# A nanobody against a charged, loop-rich face of a DUF4254 protein

The site on this DUF4254 domain-containing protein, from an unclassified Blastococcus, posed a problem of mixed chemistry. Acidic and other polar side chains projected from its loops, close to nonpolar patches on its helices. A binder had to cover those patches while replacing the hydrogen bonds that the polar groups would otherwise make with water.

Target sequence: MADRTPTVVELMAEHTDAFLWNRSPDQQPDDDYVVDPAALGISPELVARLATWNVEWSRRALDLGGPGDRVVEAAAWAREGLRLAHRLQNEFDALGHDIDVRCAHDDDPRPLRERRGP

Starting nanobody (VHH): EVQLVESGGGLVQPGGSLRLSCAASGVTYPTIYAGWFRQAPGKGREFVATHSSYDGRTRTNYADSVKGRFTISRDNAGNSVYLQMNSLRAEDTAVYYCLFRVYLGPGSRGTVLYWGQGTQVTVSS

Co-folded model of the target and the binder:
């Protein structure tokens, strides 16, 4: 991990073991592109839930669409992602990090701190 | 409407090479994730390679079965993804599908995924 703490992170599931992404507007080419939440002090329980949620996306992406289709993510899975994003924001705040969390699987552009959690 | 069109498939001898292309049309916002998947007869769709990109930063990943032989790349505009397949083997025979994830709006707001239609790759002597 680079020495610079990100200012914006995005929770986004992908076909890898990565799910938290550096979206800081001032990031440099040598900053971490993939953010390790454990290295930033996020609880092991939340890290494990995020990883499980990410693995479930990989399975669902393969199951939910056919050739030529727009993929439809299951609503329950997306709602859980938003809940986890809110927990992540709360843990960053409690740790004193000045990091904004975004969720790629929700289309509301407001900062999570300005929204009621699910 | 976003549409994905694969091309570059075909019949090739073992040890040969093919380059697959996938072009996205109807994309208004940056594409942030592109991948290749494949499905052999009687099997499920399996991961081959991914390319994630945001703000000039990139990450690639490959299935173990293709590492060192396949290379994923994207054009600078990010609306096309390529899969260079070298040292092809009979077990690479499959329909290859591209998958794109794009933002729904400005400012990294929400995403949607699209599958391509597929292109057949056949490796046979």
């Amino acid at each position: 991990m680079a020495d610079r703490t990100p200012t914006v992170v995005e929770l986004m599931a992908e076909h890898t073991d990565a799910f938290l992404w550096n979206r800081s507007p001032d990031q440099q080419p040598d900053d971490d592109y993939v953010v390790d939440p454990a290295a930033l002090g996020i609880s092991p329980e939340l890290v494990a839930r995020l990883a499980t949620w990410n693995v479930e996306w990989s399975r669902r992406a393969l199951d939910l669409g056919g050739p030529g289709d727009r993929v439809v993510e299951a609503a329950a899975w997306a709602r859980e992602g938003l809940r986890l994003a809110h927990r992540l924001q709360n843990e960053f705040d409690a740790l004193g990090h000045d990091i904004d969390v975004r969720c790629a699987h929700d289309d509301d552009p407001r900062p999570l701190r300005e929204r009621r959690g699910p | 409407e976003v549409q994905l069109v694969e091309s570059g498939g075909g019949l090739v001898q073992p040890g040969g090479s093919l380059r697959l292309s996938c072009a996205a049309s109807g994309v208004t916002y940056p594409t942030i994730y592109a991948g290749w998947f494949r499905q052999a007869p009687g099997k499920g769709r399996e991961f081959v390679a991914t390319h994630s990109s945001y703000d000039g930063r990139t990450r690639t990943n490959y299935a173990d079965s293709v590492k060192g032989r396949f290379t994923i790349s994207r054009d600078n505009a990010g609306n096309s993804v390529y899969l260079q397949m070298n040292s092809l083997r009979a077990e690479d025979t499959a329909v290859y599908y591209c998958l794109f994830r794009v933002y729904l709006g400005p400012g990294s707001r929400g995403t949607v995924l699209y599958w391509g239609q597929g292109t057949q790759v056949t490796v046979s002597s």

Residues are numbered sequentially along each chain, without an antibody scheme. All structures and binding effects here were computed, and none was measured. At each step, a script made one edit to the parent, the best design up to that point.

## CDR contacts around the site

Step 1 changed the binder's threonine 50 to isoleucine. This CDR2 threonine had only grazed the target's Glu14, His15 and Thr16. With isoleucine in place, the binder was predicted to fall far below the parent. It could not be placed reliably on the target, but a larger side chain with no hydroxyl plausibly suited this polar loop poorly.

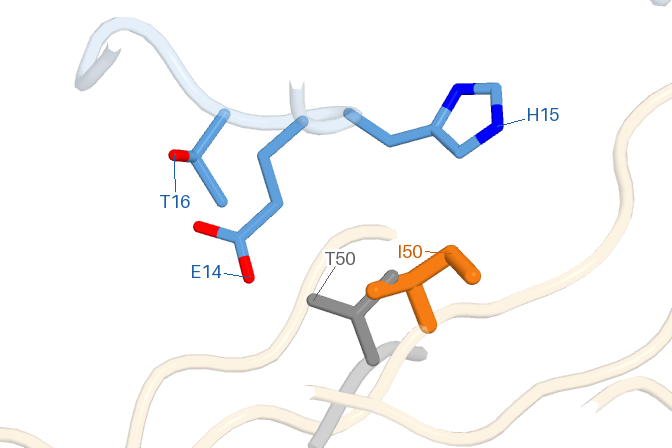
Threonine 50 to isoleucine beside Glu14, His15 and Thr16, with the old side chain gray, the new one orange and target residues blue. Only one of the repeated predictions is pictured each time, with dashes for its possible hydrogen bonds; the text follows the consensus of the predictions, so the two can differ.

Step 2 took glycine 110 to aspartate in CDR3, where the glycine had formed a main-chain hydrogen bond with the target's Asp106. The computed call was a steep drop in binding. No dependable pose emerged, though repulsion from the target's Asp106 and Asp107 was a reasonable suspect.

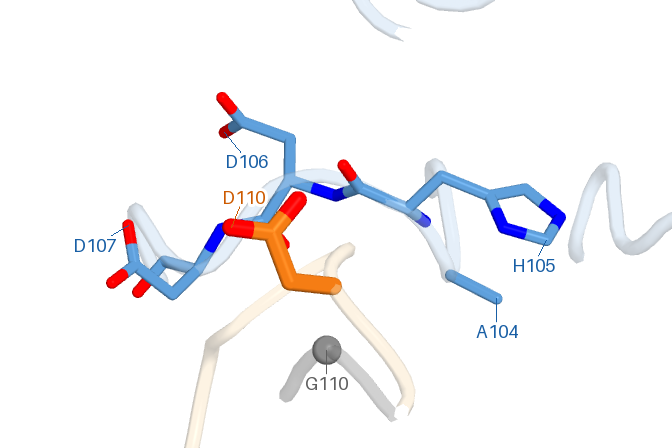
Glycine 110 to aspartate, overlaid on the earlier pose near the target's Asp106 and Asp107.

Step 3 changed tyrosine 33 to tryptophan in CDR1. The tyrosine had rested against the target's Glu14 and hydrogen-bonded to His15. Carrying tryptophan, the binder was expected to bind worse than the parent. Its position was uncertain, but the wider ring may have been unable to reproduce the phenol's fit and hydrogen bonding.

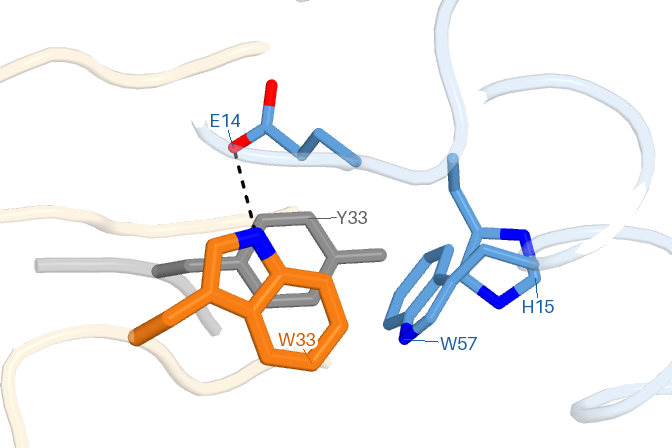
Tyrosine 33 to tryptophan near the target's Glu14, His15 and Trp57.

Step 4 cut tyrosine 54 to glycine. This CDR2 residue had lain against the target's Arg23 and Tyr33, with a hydrogen bond from its backbone to the latter. The predicted outlook was strongly negative. No reliable complex was obtained. Glycine presumably gave up the aromatic contact and loosened the loop.

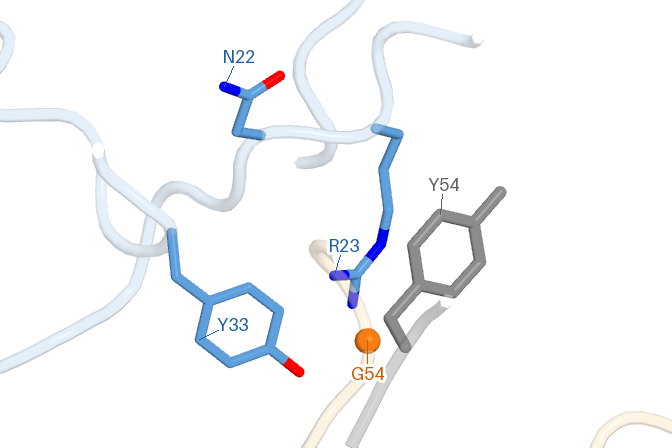
Tyrosine 54 to glycine, overlaid on the earlier pose by the target's Asn22, Arg23 and Tyr33.

## CDR3 along the target's surface

Step 5 changed glycine 110 to leucine, at the residue whose backbone bonded to the target's Asp106. Predicted affinity improved over the parent, and the edit was carried forward. Leu110 lay against the target's Asp107 instead. Elsewhere, the binder's Tyr33 gained a hydrogen bond to Trp57 and its Arg45 one to the Leu62 backbone, while its Arg57 lost contacts. An uncharged side chain may have added packing without repulsion, although the wider rearrangement could also have contributed.

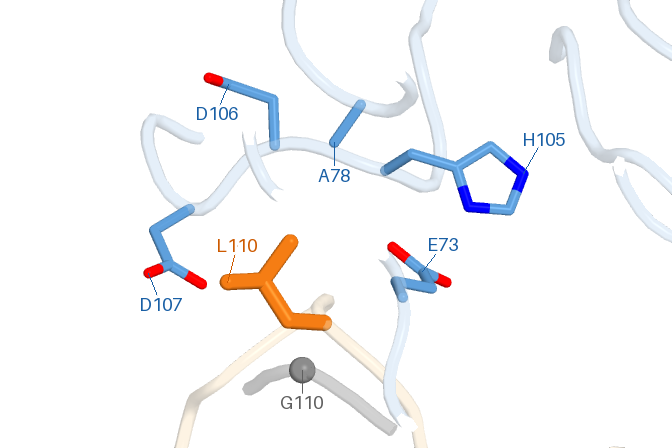
Glycine 110 to leucine near the target's Glu73, Asp106 and Asp107, with the old binder overlaid on the new pose.

Step 6 took leucine 110 to arginine, replacing the side chain that met the target's Asp107. With arginine in place, the binder roughly matched the parent in predicted binding, and leucine stayed. Arg110 only brushed the target's Glu73, His105 and Asp107. It formed no salt bridge, so any general attraction may merely have offset the lost packing.

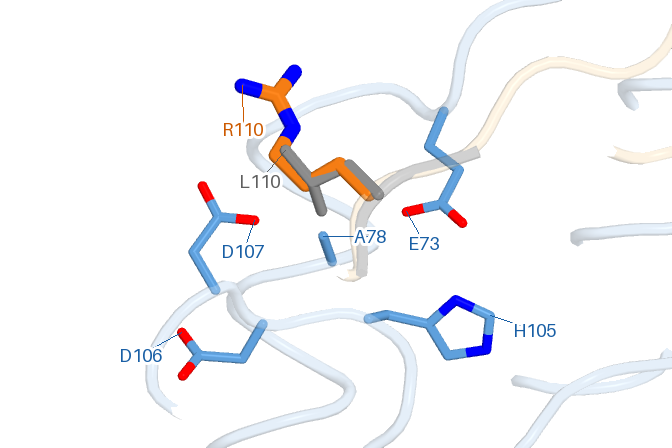
Leucine 110 to arginine near the target's Glu73, His105 and Asp107.

Step 7 changed leucine 113 to glutamate. The leucine had leaned on the target's Trp57 and paired with Val71 through the main chain. The computed call was flat, and the parent stood. Glu113 kept both interactions and hydrogen-bonded to the target's His15, but the binder's Tyr33 lost its own bond to that histidine. The edit seemed to exchange one partner for another.

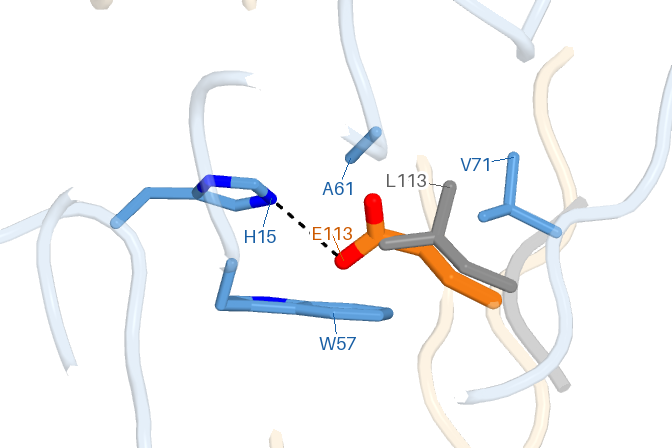
Leucine 113 to glutamate among the target's His15, Trp57, Ala61 and Val71.

Step 8 changed threonine 111 to arginine. In this parent, the threonine hydrogen-bonded to the target's Glu73 through both backbone and side chain. Carrying arginine, the binder was predicted to bind far worse, and its placement was unresolved. Despite the complementary charge, a long side chain probably could not replace a short hydroxyl-bearing one where the backbones ran so close.

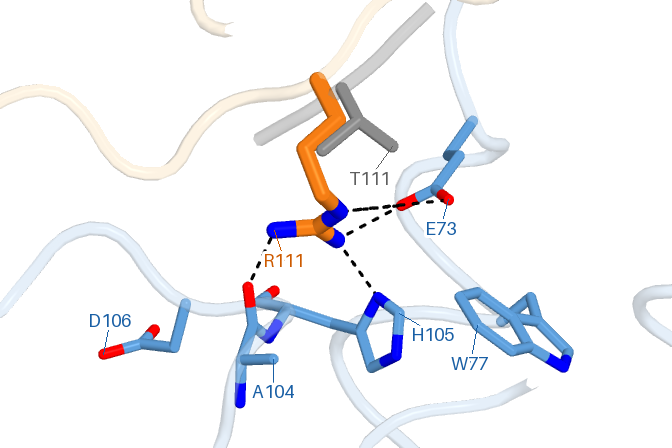
Threonine 111 to arginine near the target's Glu73, Trp77 and His105.

Step 9 took leucine 113 to phenylalanine, again beside the target's Trp57 and Val71. The modelled outlook was sharply unfavorable. Phe113 retained the leucine's contacts, but the binder's Tyr33 and Arg101 both lost their hold on Trp57. A rigid ring may have crowded these neighbors in a way that flexible glutamate had not.

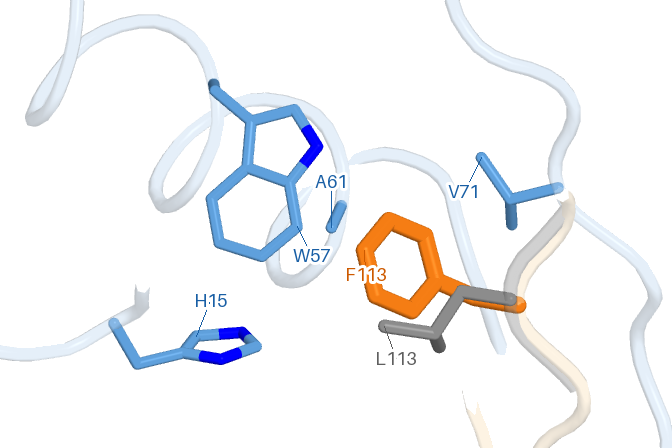
Leucine 113 to phenylalanine among the target's His15, Trp57, Ala61 and Val71.

## The CDR2 face and the CDR3 tip

Step 10 changed arginine 59 to tyrosine in CDR2. The arginine, salt-bridged to the target's Asp17 in the starting model, now only rested on the target's Tyr33. Computed affinity rose above the parent's, and the edit was kept. Tyr59 contacted the target's Asn22, Arg23 and Tyr33, and hydrogen-bonded to Gln27 and the Asn22 backbone. A ring tipped with a hydroxyl apparently served this patch better than an unpaired positive charge.

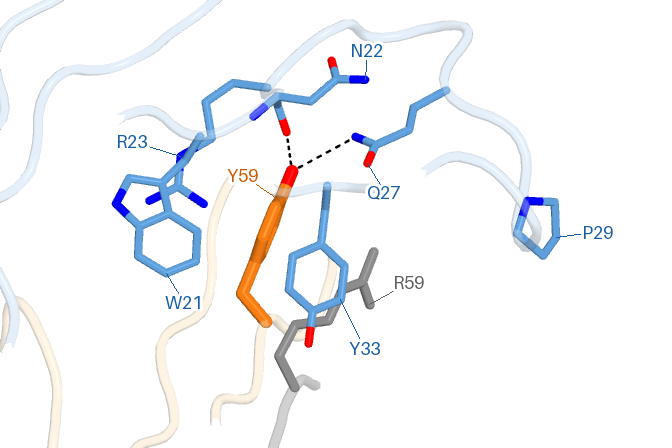
Arginine 59 to tyrosine beside the target's Asn22, Arg23, Gln27 and Tyr33.

Step 11 changed serine 108 to arginine in CDR3, where the serine made only glancing contact with the target's Asp107. With arginine in place, the binder was predicted to outperform the parent and became the new one. Arg108 merely skimmed the target's Ala104 through Asp107, so direct contacts did not explain the gain. Longer-range attraction to the aspartates was one possibility.

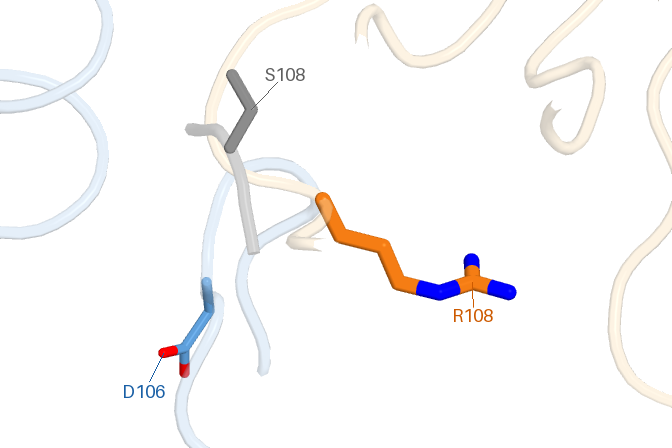
Serine 108 to arginine near the target's Asp106, with the old binder overlaid on the new pose.

Step 12 took threonine 50 to arginine. By now the threonine sat against the target's Glu14 and hydrogen-bonded to it. The call was a large fall in predicted binding. Arg50 did form a salt bridge with Glu14, but the binder's Ile32, Tyr33 and Arg45 lost contacts with Met12, Trp57 and Leu62, respectively. Together with the isoleucine result, this suggested little room for anything larger than threonine.

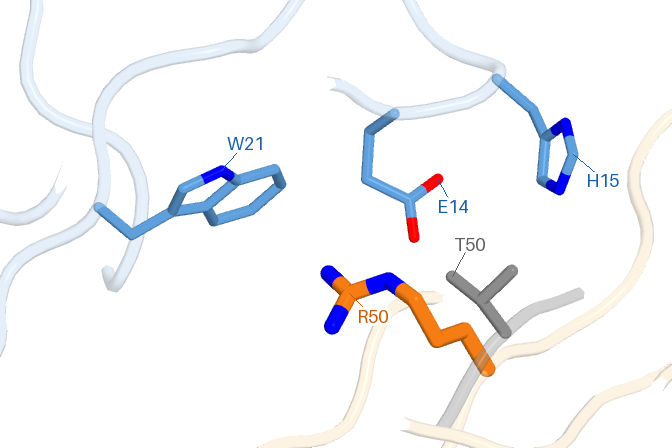
Threonine 50 to arginine near the target's Glu14, His15 and Trp21.

Step 13 returned tyrosine 59 to arginine, at the position spanning the target's Asn22, Arg23, Gln27 and Tyr33. Carrying this reversion, the binder was expected to bind much worse than the parent. Arg59 lay on the target's Tyr33 and Val34 without hydrogen bonds, and the binder's Tyr33 lost His15 and Trp57. This supported the idea that Tyr59 helped seat the wider interface.

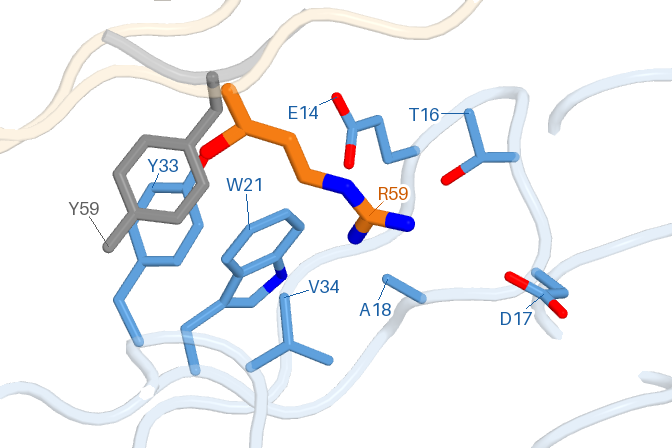
Tyrosine 59 to arginine near the target's Asp17, Tyr33 and Val34, with the old binder overlaid on the new pose.

## Around the target's His15 and Trp57

Step 14 repeated leucine 113 to glutamate in the current parent, where leucine still met the target's Trp57 and Val71. The predicted outlook was negative. Glu113 again kept those contacts and bonded to His15, and the binder's Trp115 again lost its bond to the Ala61 backbone. This time Tyr59 also lost packing with the target's Asn22, and Leu110 with Ala75. The edit may have cost more because it disturbed contacts acquired since step 7.

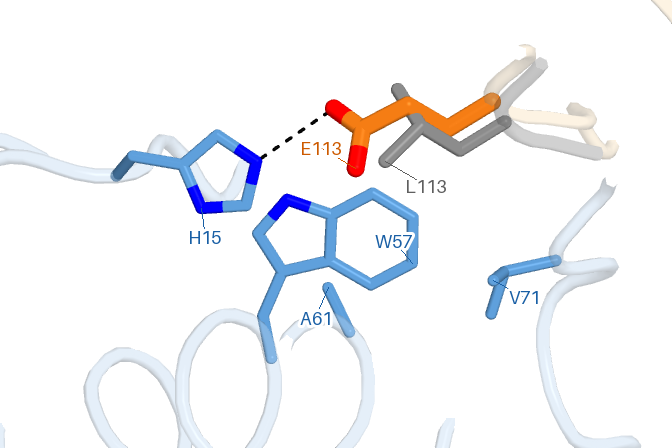
Leucine 113 to glutamate in the later parent, among the target's His15, Trp57, Ala61 and Val71.

Step 15 changed the binder's tyrosine 33 to aspartate. The tyrosine had covered the target's Glu14 and His15 and hydrogen-bonded to His15 and Trp57. Modelled affinity declined steeply from the parent. Asp33 made none of those interactions and put a negative charge close to Glu14. Repulsion probably compounded the loss of the ring, which tryptophan had at least partly replaced.

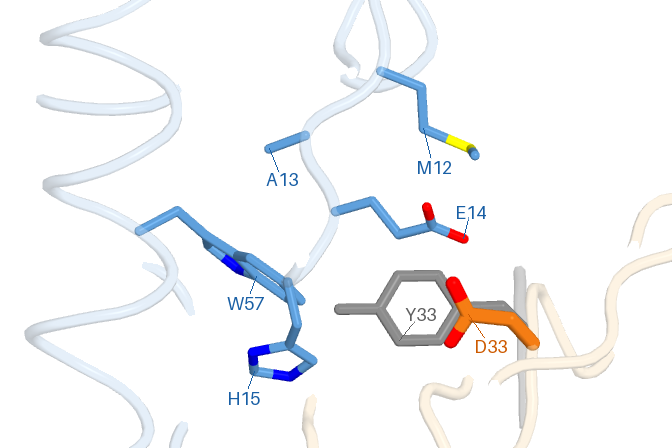
Tyrosine 33 to aspartate near the target's Glu14, His15 and Trp57.

## CDR3 beside the target's acidic loops

Step 16 took tyrosine 103 to glutamate, replacing a side chain hydrogen-bonded to the backbone of the target's Ala104. With glutamate in place, the binder was predicted to lag far behind the parent. No trustworthy pose was found. A carboxylate could not donate a hydrogen bond as the phenol could, and may have been repelled by nearby target acids.

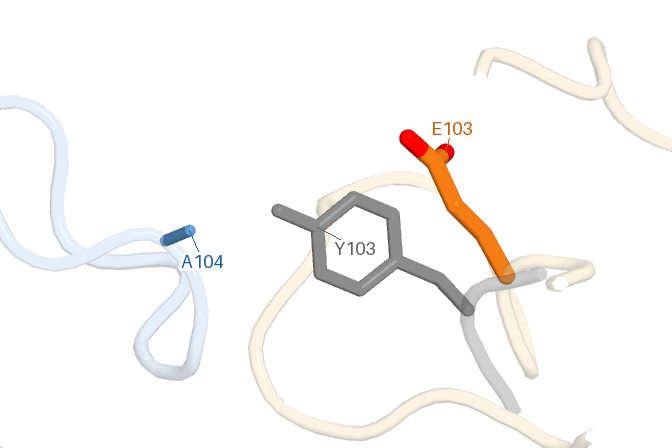
Tyrosine 103 to glutamate beside the target's Ala104.

Step 17 repeated leucine 110 to arginine, with the leucine now settled against the target's Glu73 and Ala75. The computed call was far weaker binding. Arg110 kept those contacts, reached Ala78 and bonded to the Glu73 backbone, and the binder's Arg108 and Arg109 gained salt bridges. However, its Ile32, Tyr33 and Thr50 lost contacts. Unlike in step 6, the edit created a run of three arginines, which may have favored the loop's pairings at the expense of the overall fit.

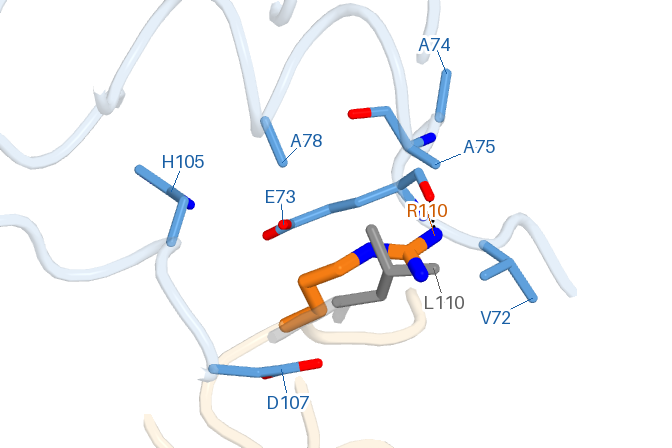
Leucine 110 to arginine near the target's Glu73, Ala75, Ala78 and Asp107.

Step 18 trimmed threonine 111 to alanine. The threonine had engaged the target's Glu73 through packing, a side-chain hydrogen bond and backbone bonds. Carrying alanine, the binder was predicted to bind much worse than the parent. Ala111 kept only the backbone bonds, and the binder's Ile32, Tyr33 and Arg45 lost contacts too. With both a longer and a shorter replacement faring poorly, threonine's size and hydroxyl appeared to matter.

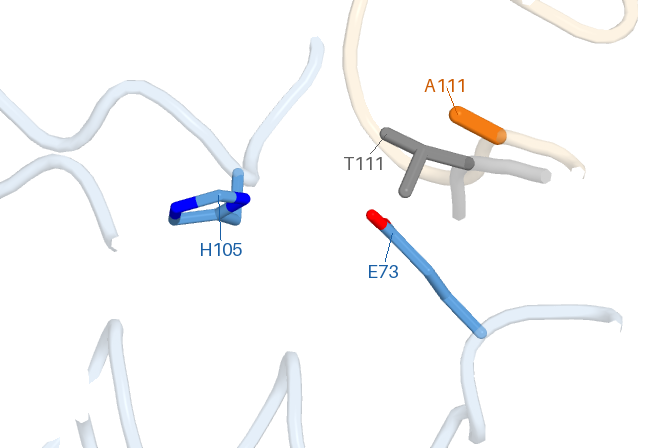
Threonine 111 to alanine beside the target's Glu73 and His105.

## The resulting interface

The best design came from step 11 and carried glycine 110 to leucine, arginine 59 to tyrosine and serine 108 to arginine. It was predicted to bind far better than the starting nanobody, with a confidently modelled interface.

Final sequence: EVQLVESGGGLVQPGGSLRLSCAASGVTYPTIYAGWFRQAPGKGREFVATHSSYDGRTYTNYADSVKGRFTISRDNAGNSVYLQMNSLRAEDTAVYYCLFRVYLGPGRRLTVLYWGQGTQVTVSS

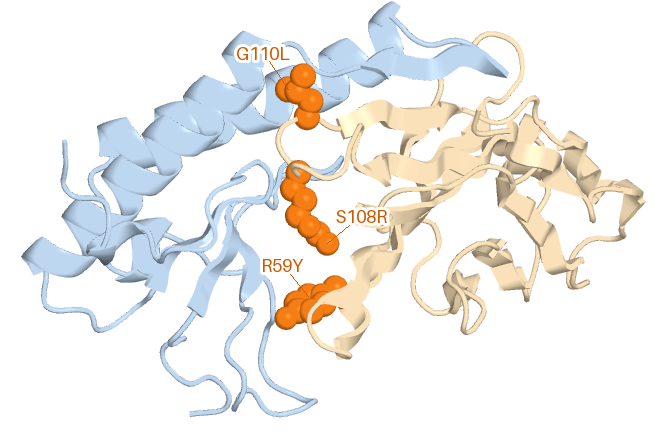
The whole final complex, with the target pale blue, the binder pale orange and side chains that differ from the start as orange spheres.

The predictions favored tyrosines at binder positions 33, 54, 59 and 103, where they supplied hydrogen bonds and, at the first three, packing. Tyr33 linked the target's Glu14, His15 and Trp57, while Tyr59 covered its Asn22 and Arg23. Small hydroxyl-bearing threonines were preferred at 50 and 111, facing the target's Glu14 and Glu73. Leucine suited 110, by the target's Ala75, and 113, against its Trp57. Arginine helped at the loosely engaged position 108. Main-chain bonds from binder positions 111, 113, 115 and 116 to the target's Gly68 to Glu73 stretch also supported the modelled interface, as did the untested Arg101 salt bridge to Glu73.

The predictions disfavored acids at binder positions 33, 103 and 110, and less strongly at 113, along with extra bulk at 33, 50, 111 and 113. Acidic as the site was, arginine was no general remedy: it fared poorly at 50, 59 and 111, and at best broke even at 110. New salt bridges did not rescue designs that lost contacts around the target's Met12 and Trp57.